The target is 30S ribosomal protein S23 from the Chryseobacterium group.

Target sequence: MHNFRDLEVWTKSMKLCKVFYLASNDFPKDEMFGLTSQSRRSLYSIPSNIAEGAGRDTNAQFSHFLNIALGSSFEFETQILIANDLGFFKNDDFNIIYSEIKHIQNMLAKLKQKFNTQTF

Starting minibinder: MTLEEDVDELLRAFREAGLNGLTRERVRELVERIKENMYSEEEYREAIRELIRAARQLAEYRRRRRR

Modelled complex:
């Protein structure tokens, strides 16, 4: 239906994946298979689900995958709030990433609403 | 049932894990944004449930690593 590479939200989420990968390299090494791994997985799921939805045949299917991406974005936000509470971020990295994930959430919500076909 | 009850449950999951620095205000803000951005009550409920589960699993993993 859409070329996901033309979607600004996909591009921004891909960029955030790189930014967060680099920032989370500074997390304590004993979090490699805990918070670091889990937060990276949640973030990577966002562009993956945007791309999956964009390849589907209907607006309802696209909206469904955008909703999955949005859920992953809230999981990621929770994980970086935890990481910040524990003091894992350096410099201004938390504030930059926190601001960007909220921006991506707003973009996902608007895009989901645009293609929304509610089914119960 | 209520937004405050969901905030309570999520916050409790954090506290049970020993994560005491995350304020009620920040948790409420997160829950409010989930509610505002999810399309249906079912989607909202699932998102909250998944966050609580993830917080508890992460806390369990951390306790085993730290003890």
């Amino acid at each position: 239906m859409h070329n996901f590479r033309d979607l600004e939200v996909w591009t921004k989420s891909m960029k955030l994946c790189k930014v967060f990968y680099l920032a989370s390299n500074d997390f304590p090494k004993d979090e490699m298979f805990g918070l670091t791994s889990q937060s990276r997985r949640s973030l990577y799921s966002i562009p993956s689900n945007i791309a999956e939805g964009a390849g589907r045949d209907t607006n309802a299917q696209f909206s469904h995958f955008l909703n999955i991406a949005l859920g992953s974005s809230f999981e990621f936000e929770t994980q970086i709030l935890i990481a910040n509470d524990l003091g894992f971020f350096k410099n201004d990295d938390f504030n930059i990433i926190y601001s960007e994930i909220k921006h991506i959430q707003n973009m996902l919500a608007k895009l989901k609403q645009k293609f929304n076909t509610q089914t119960f | 049932m209520t937004l405050e009850e969901d905030v309570d449950e999520l916050l409790r999951a954090f506290r049970e894990a020993g994560l005491n620095g995350l304020t009620r205000e920040r948790v409420r803000e997160l829950v409010e944004r989930i509610k505002e951005n999810m399309y249906s009550e079912e989607e909202y409920r699932e998102a909250i449930r998944e966050l609580i589960r993830a917080a508890r699993q992460l806390a369990e993993y951390r306790r085993r690593r730290r003890r």

All structures and binding effects described here are computed predictions, not measurements.

What does Leu58→Val do in the binder's third helix? Leu58 rests against target Ile82. The replacement is predicted to be tolerated, and the starting design stays. Valine still reaches Ile82, so the shorter side chain seems sufficient.

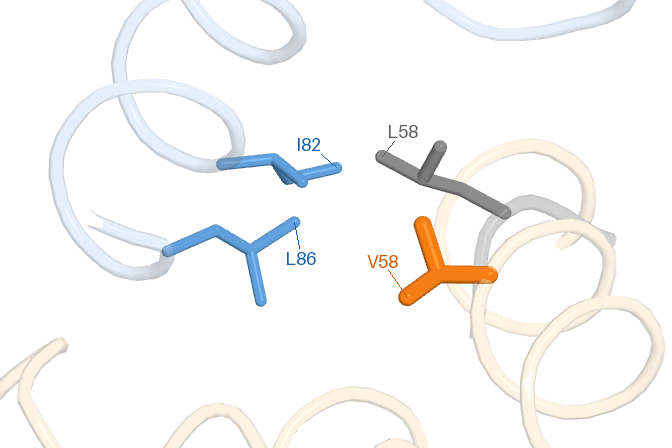
Leu58→Val beside target Ile82 and Leu86, with the old binder overlaid on the new pose, the old side chain gray, the new orange and target residues blue. These views use one predicted model apiece and draw its polar contacts as dashes; the text follows the consensus of the predictions, so the two can differ.

How does Glu43→Ala/Tyr61→Ala fare? In the third helix, Glu43 hydrogen-bonds to target Asn67 and Tyr61 lies against target Gly34. The variant ranks about level with the start and is set aside. Neither alanine holds a contact, suggesting that both interactions are dispensable.

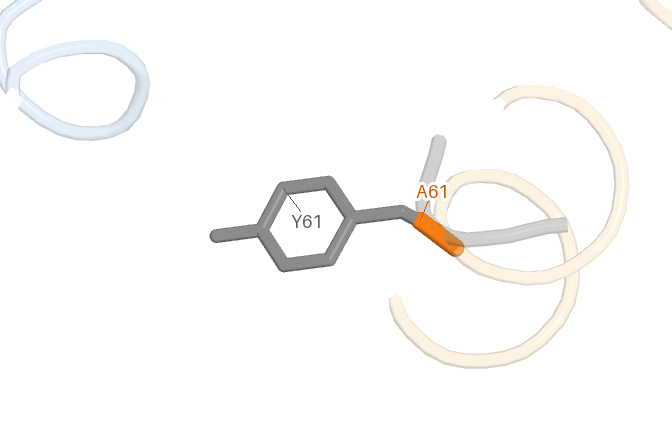
Tyr61→Ala, with the old binder overlaid on the new pose and no target residue near enough to draw.

What comes of Arg26→Trp in the second helix? Arg26 leans on target Leu81. The replacement is predicted to weaken binding and is dropped. No reliable pose emerges, so poor accommodation of the bulky ring is only a guess.

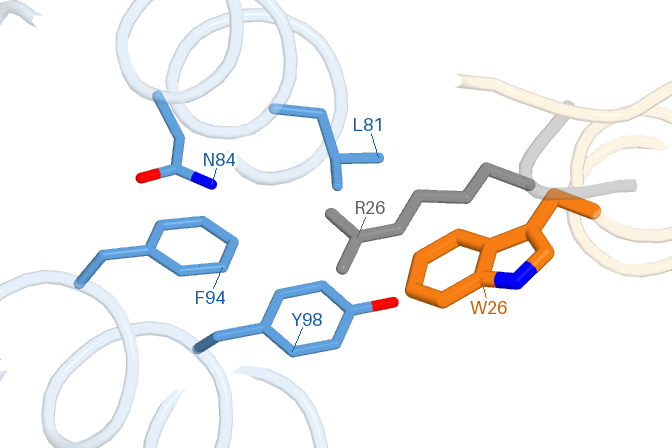
Arg26→Trp with target Leu81, Asn84, Phe94 and Tyr98.

What happens with Phe14→Ala/Leu19→Phe? Phe14, in the first helix, touches target Thr78 and Ile82, while Leu19, in the following loop, touches target Ile82 and Leu86. Predicted binding hardly changes, and the start is retained. Ala14 loses its contacts, while Phe19 keeps the leucine's partners. The new ring may compensate for the lost one, but neither replacement is tested alone.

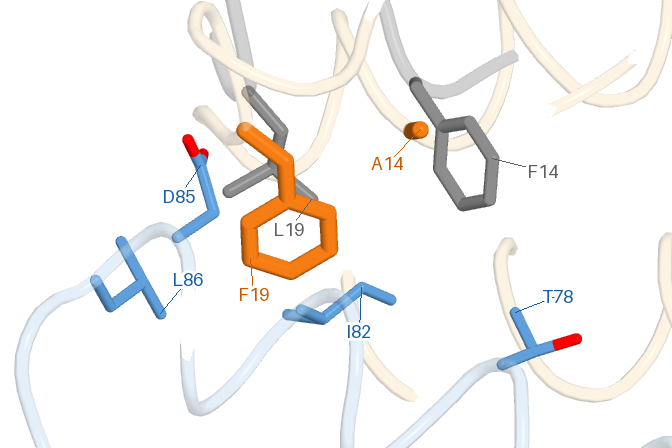
Phe14→Ala/Leu19→Phe with target Thr78, Ile82, Asp85 and Leu86.

How does Asn37→Phe/Leu58→Val compare? Asn37, in the second helix, meets target Phe74 and Ala109 and makes a backbone hydrogen bond to Lys112; binder Leu58 meets target Ile82. The pair is predicted to stabilize the complex, giving a new best design so far. Both positions keep their partners, and Phe37 adds target Leu70, Gln105 and Asn106. Since Val58 alone is neutral, the gain probably comes from the aromatic ring covering more of this partly hydrophobic surface.

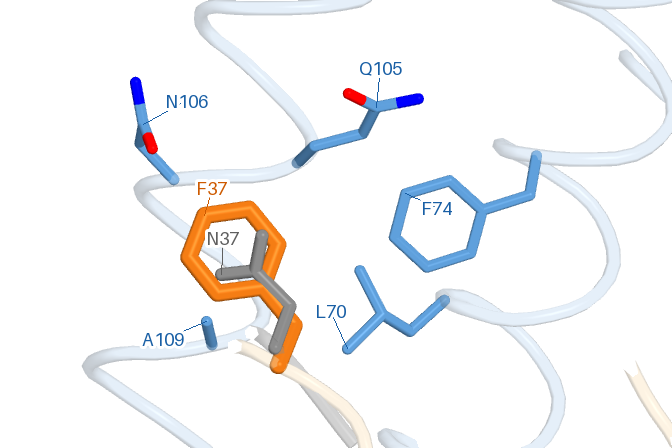
Asn37→Phe with target Leu70, Phe74, Gln105, Asn106 and Ala109.

What is the effect of Gly21→Lys/Ala47→Gln? The backbone of loop residue Gly21 hydrogen-bonds to target Asp85, while third-helix Ala47 has no lasting contact. This variant is expected to be a stronger binder, and both replacements carry forward. Lys21 keeps the bond and lies against Asp85, which also bonds to the backbone of binder Asn20. Gln47 reaches target Gly71 and Phe74. Positive charge near the aspartate, the added packing or both could be responsible.

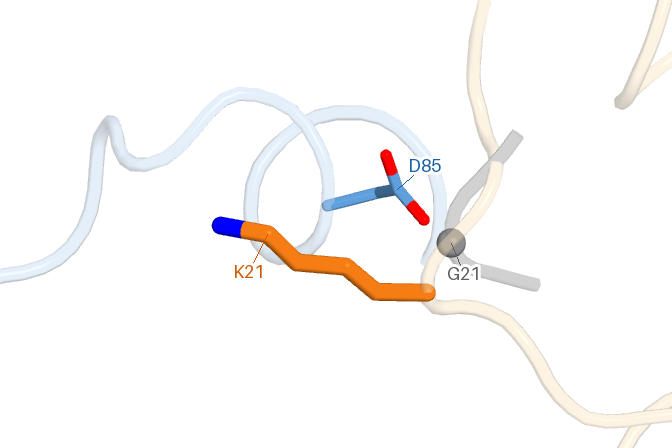
Gly21→Lys beside target Asp85.

Where does Gln47→Thr lead? Gln47 sits against target Gly71 and Phe74. The ranking is essentially unchanged, so glutamine stays. Threonine touches only Phe74, which suggests that reaching Gly71 matters little.

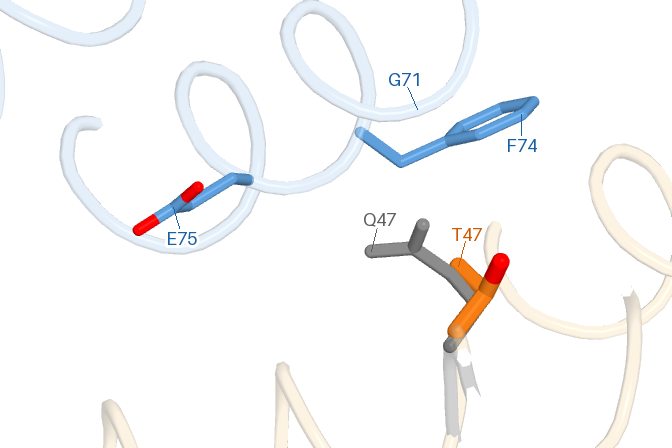
Gln47→Thr with target Gly71, Phe74 and Glu75.

What about Arg33→Phe/Leu51→Glu? From the second helix, Arg33 forms a salt bridge with target Glu77, a hydrogen bond with Gln105 and a contact with Lys102. From the third, Leu51 rests on target Glu75. The variant ranks far worse than the best design so far and is discarded. Its pose is uncertain, but losing the salt bridge and placing a negative charge beside Glu75 are both plausible causes.

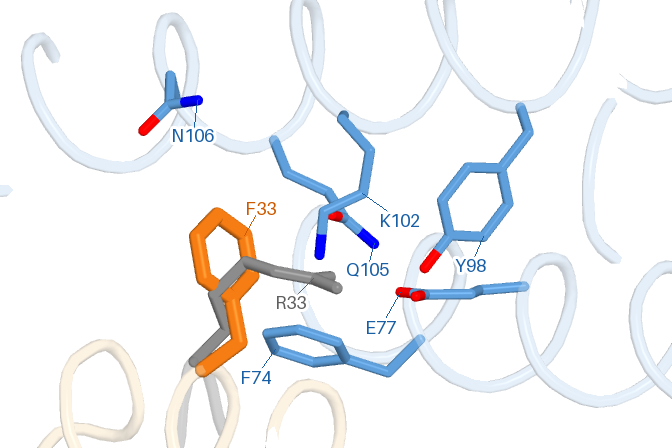
Arg33→Phe with target Phe74, Glu77, Tyr98, Lys102, Gln105 and Asn106.

What does Arg65→Ala do near the binder's C-terminus? Arg65 makes a salt bridge with target Asp30. Its removal is predicted to be tolerated, though it is not adopted. Alanine has no steady partner; perhaps this peripheral bridge is worth little because water competes for the charges.

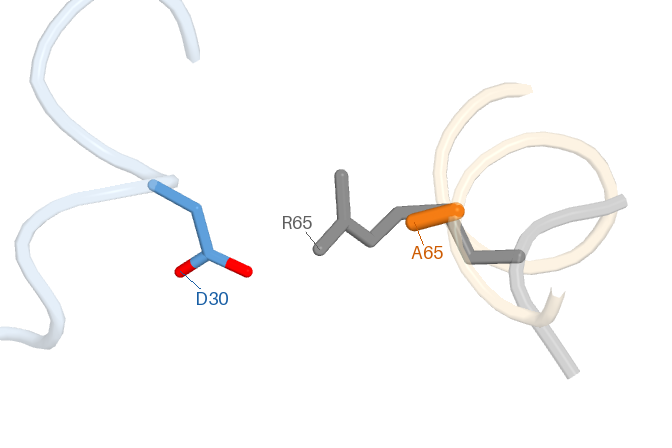
Arg65→Ala near target Asp30.

How does Leu22→Lys/Arg26→Gln turn out? Loop residue Leu22 touches target Leu81 and bonds through its backbone to Asp85, while binder Arg26 now rests on target Phe94. Together the replacements are predicted to strengthen binding, and both are kept. Gln26 meets target Leu81 and Tyr98. Binder Lys22 has no stable contact and Lys21 leaves target Asp85, but binder Asn20 and Thr23 hydrogen-bond to that aspartate, and Thr23 touches Leu81. The gain may reflect the glutamine's fit or the rearranged loop contacts.

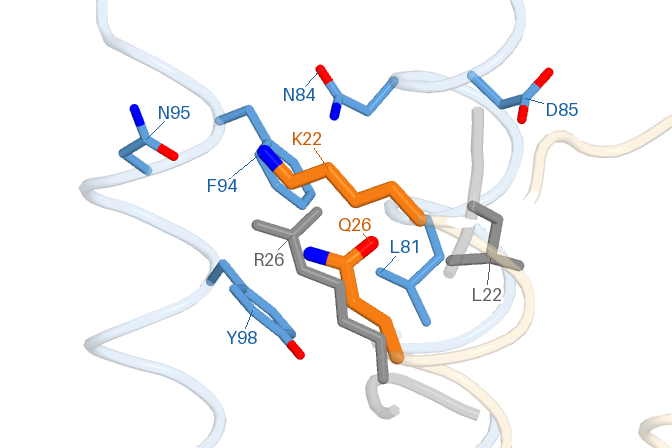
Leu22→Lys/Arg26→Gln with target Leu81, Asn84, Asp85, Phe94, Asn95 and Tyr98.

What follows from Ala54→Ile in the third helix? Ala54 only grazes target Thr78 and Ile82. The replacement is predicted to be advantageous and is retained. Isoleucine brushes those residues plus target Phe33, Glu75 and Gln79, and binder Gln47 gains a hydrogen bond to the backbone of target Gly71. The larger side chain may fill a gap, although such light contacts do not fully explain the result.

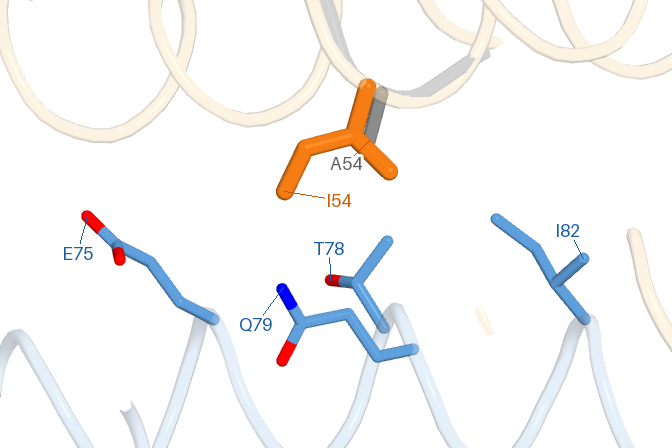
Ala54→Ile with target Glu75, Thr78, Gln79 and Ile82.

How does the complex respond to Tyr61→Arg? Tyr61 now lies against target Met32 and Phe33. The variant ranks about the same, and tyrosine remains. Arginine forms a salt bridge with target Glu31, bonds to the backbone of Asp30 and touches Gly34, so polar contacts here again appear to add little.

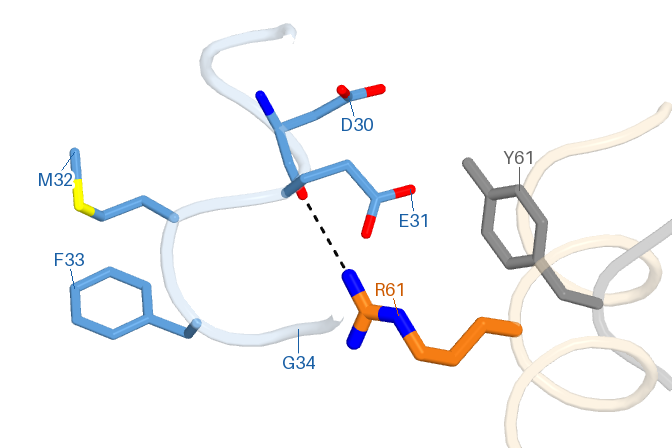
Tyr61→Arg with target Asp30, Glu31, Met32, Phe33 and Gly34.

What does Lys22→Ile do in the loop? Lys22 has no consistent target partner. The variant ranks better and becomes the best design so far. Ile22 nestles against target Leu81, Ile82 and Asp85. The backbones of binder residues 21 and 22 bond to Asp85 again, and binder Leu19 meets target Ile82 and Leu86, while binder Thr23 loses its contacts and Asn20 a hydrogen bond. Covering this hydrophobic patch probably outweighs those losses.

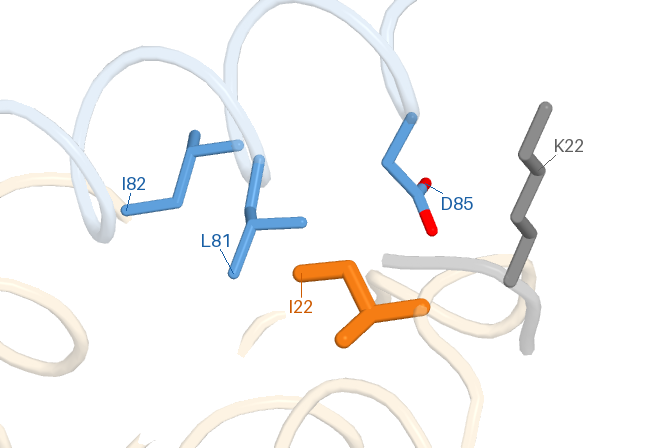
Lys22→Ile with target Leu81, Ile82 and Asp85, the old binder overlaid on the new pose.

What happens with Gln57→Glu/Tyr61→Trp? In the third helix, Gln57 has no regular contact and Tyr61 now only skims target Phe33. Binding is predicted to stay much the same, and neither replacement is kept. Glu57 remains unengaged, while Trp61 meets target Glu31 and Gly34. Position 61 seems fairly indifferent to side-chain chemistry.

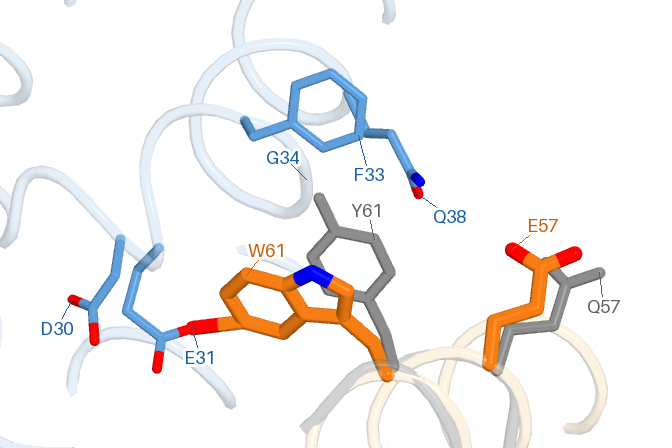
Gln57→Glu/Tyr61→Trp with target Asp30, Glu31, Phe33, Gly34 and Gln38.

How does Gln57→Glu fare alone? Gln57 again starts without a steady partner. The replacement is predicted to be neutral and is left out. Glutamate just brushes target Gln38, probably too lightly to matter.

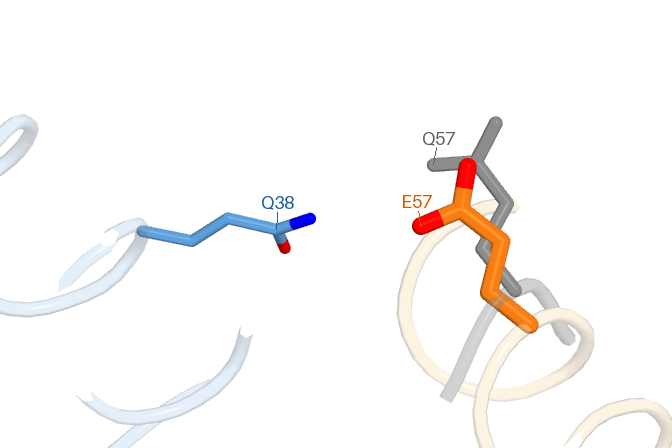
Gln57→Glu near target Gln38.

What comes of Gly18→Gln/Arg62→Gly? Loop residue Gly18 grazes target Asp85, and third-helix Arg62 grazes target Leu86. The variant ranks alongside the best design so far and does not replace it. Gln18 stays in faint contact with Asp85 and Gly62 makes no lasting contact, consistent with both positions being marginal.

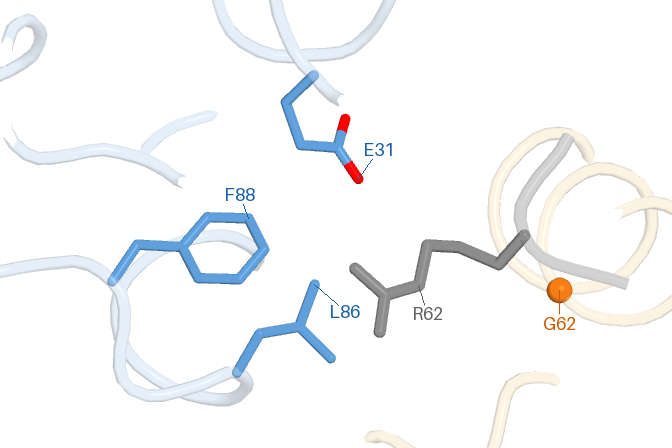
Arg62→Gly with target Glu31, Leu86 and Phe88.

Which design is best overall? It carries Gly21→Lys/Leu22→Ile/Arg26→Gln/Asn37→Phe/Ala47→Gln/Ala54→Ile/Leu58→Val, ranks far better than the start and has a confidently predicted interface.

Its sequence: MTLEEDVDELLRAFREAGLNKITREQVRELVERIKEFMYSEEEYREQIRELIRIARQVAEYRRRRRR

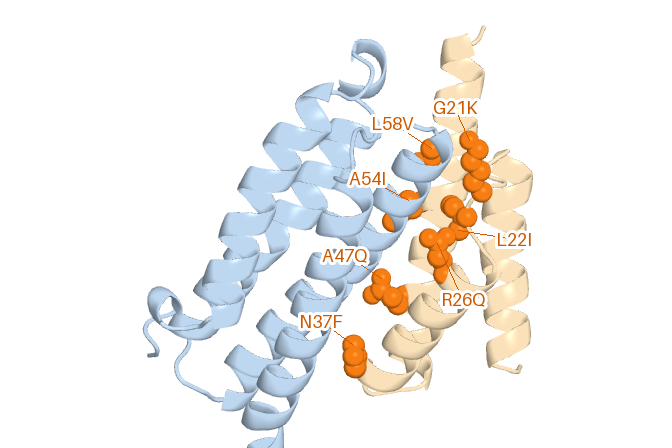
The final complex, with the target pale blue, the binder pale orange and side chains that differ from the start as orange spheres.

What does this target want from a binder? The predictions favor hydrophobic coverage of two patches. Around target Phe74, they favor an aromatic ring at binder position 37, alongside Leu30, Ile34 and Met38. At target Leu81, Ile82 and Leu86, they favor isoleucine over lysine at binder position 22, with nonpolar side chains at 19 and 58 and a loop backbone that hydrogen-bonds to target Asp85. Isoleucine is also preferred to alanine at binder position 54. Binder Lys21, Gln26 and Gln47 belong to favorable pairs, though their separate contributions are unresolved.

The predictions argue against tryptophan at binder position 26, and against replacing Arg33, the partner of target Glu77, while putting an acid at binder position 51 beside target Glu75. They show little to gain from the replacements tried at binder positions 18, 43, 57, 61, 62 and 65.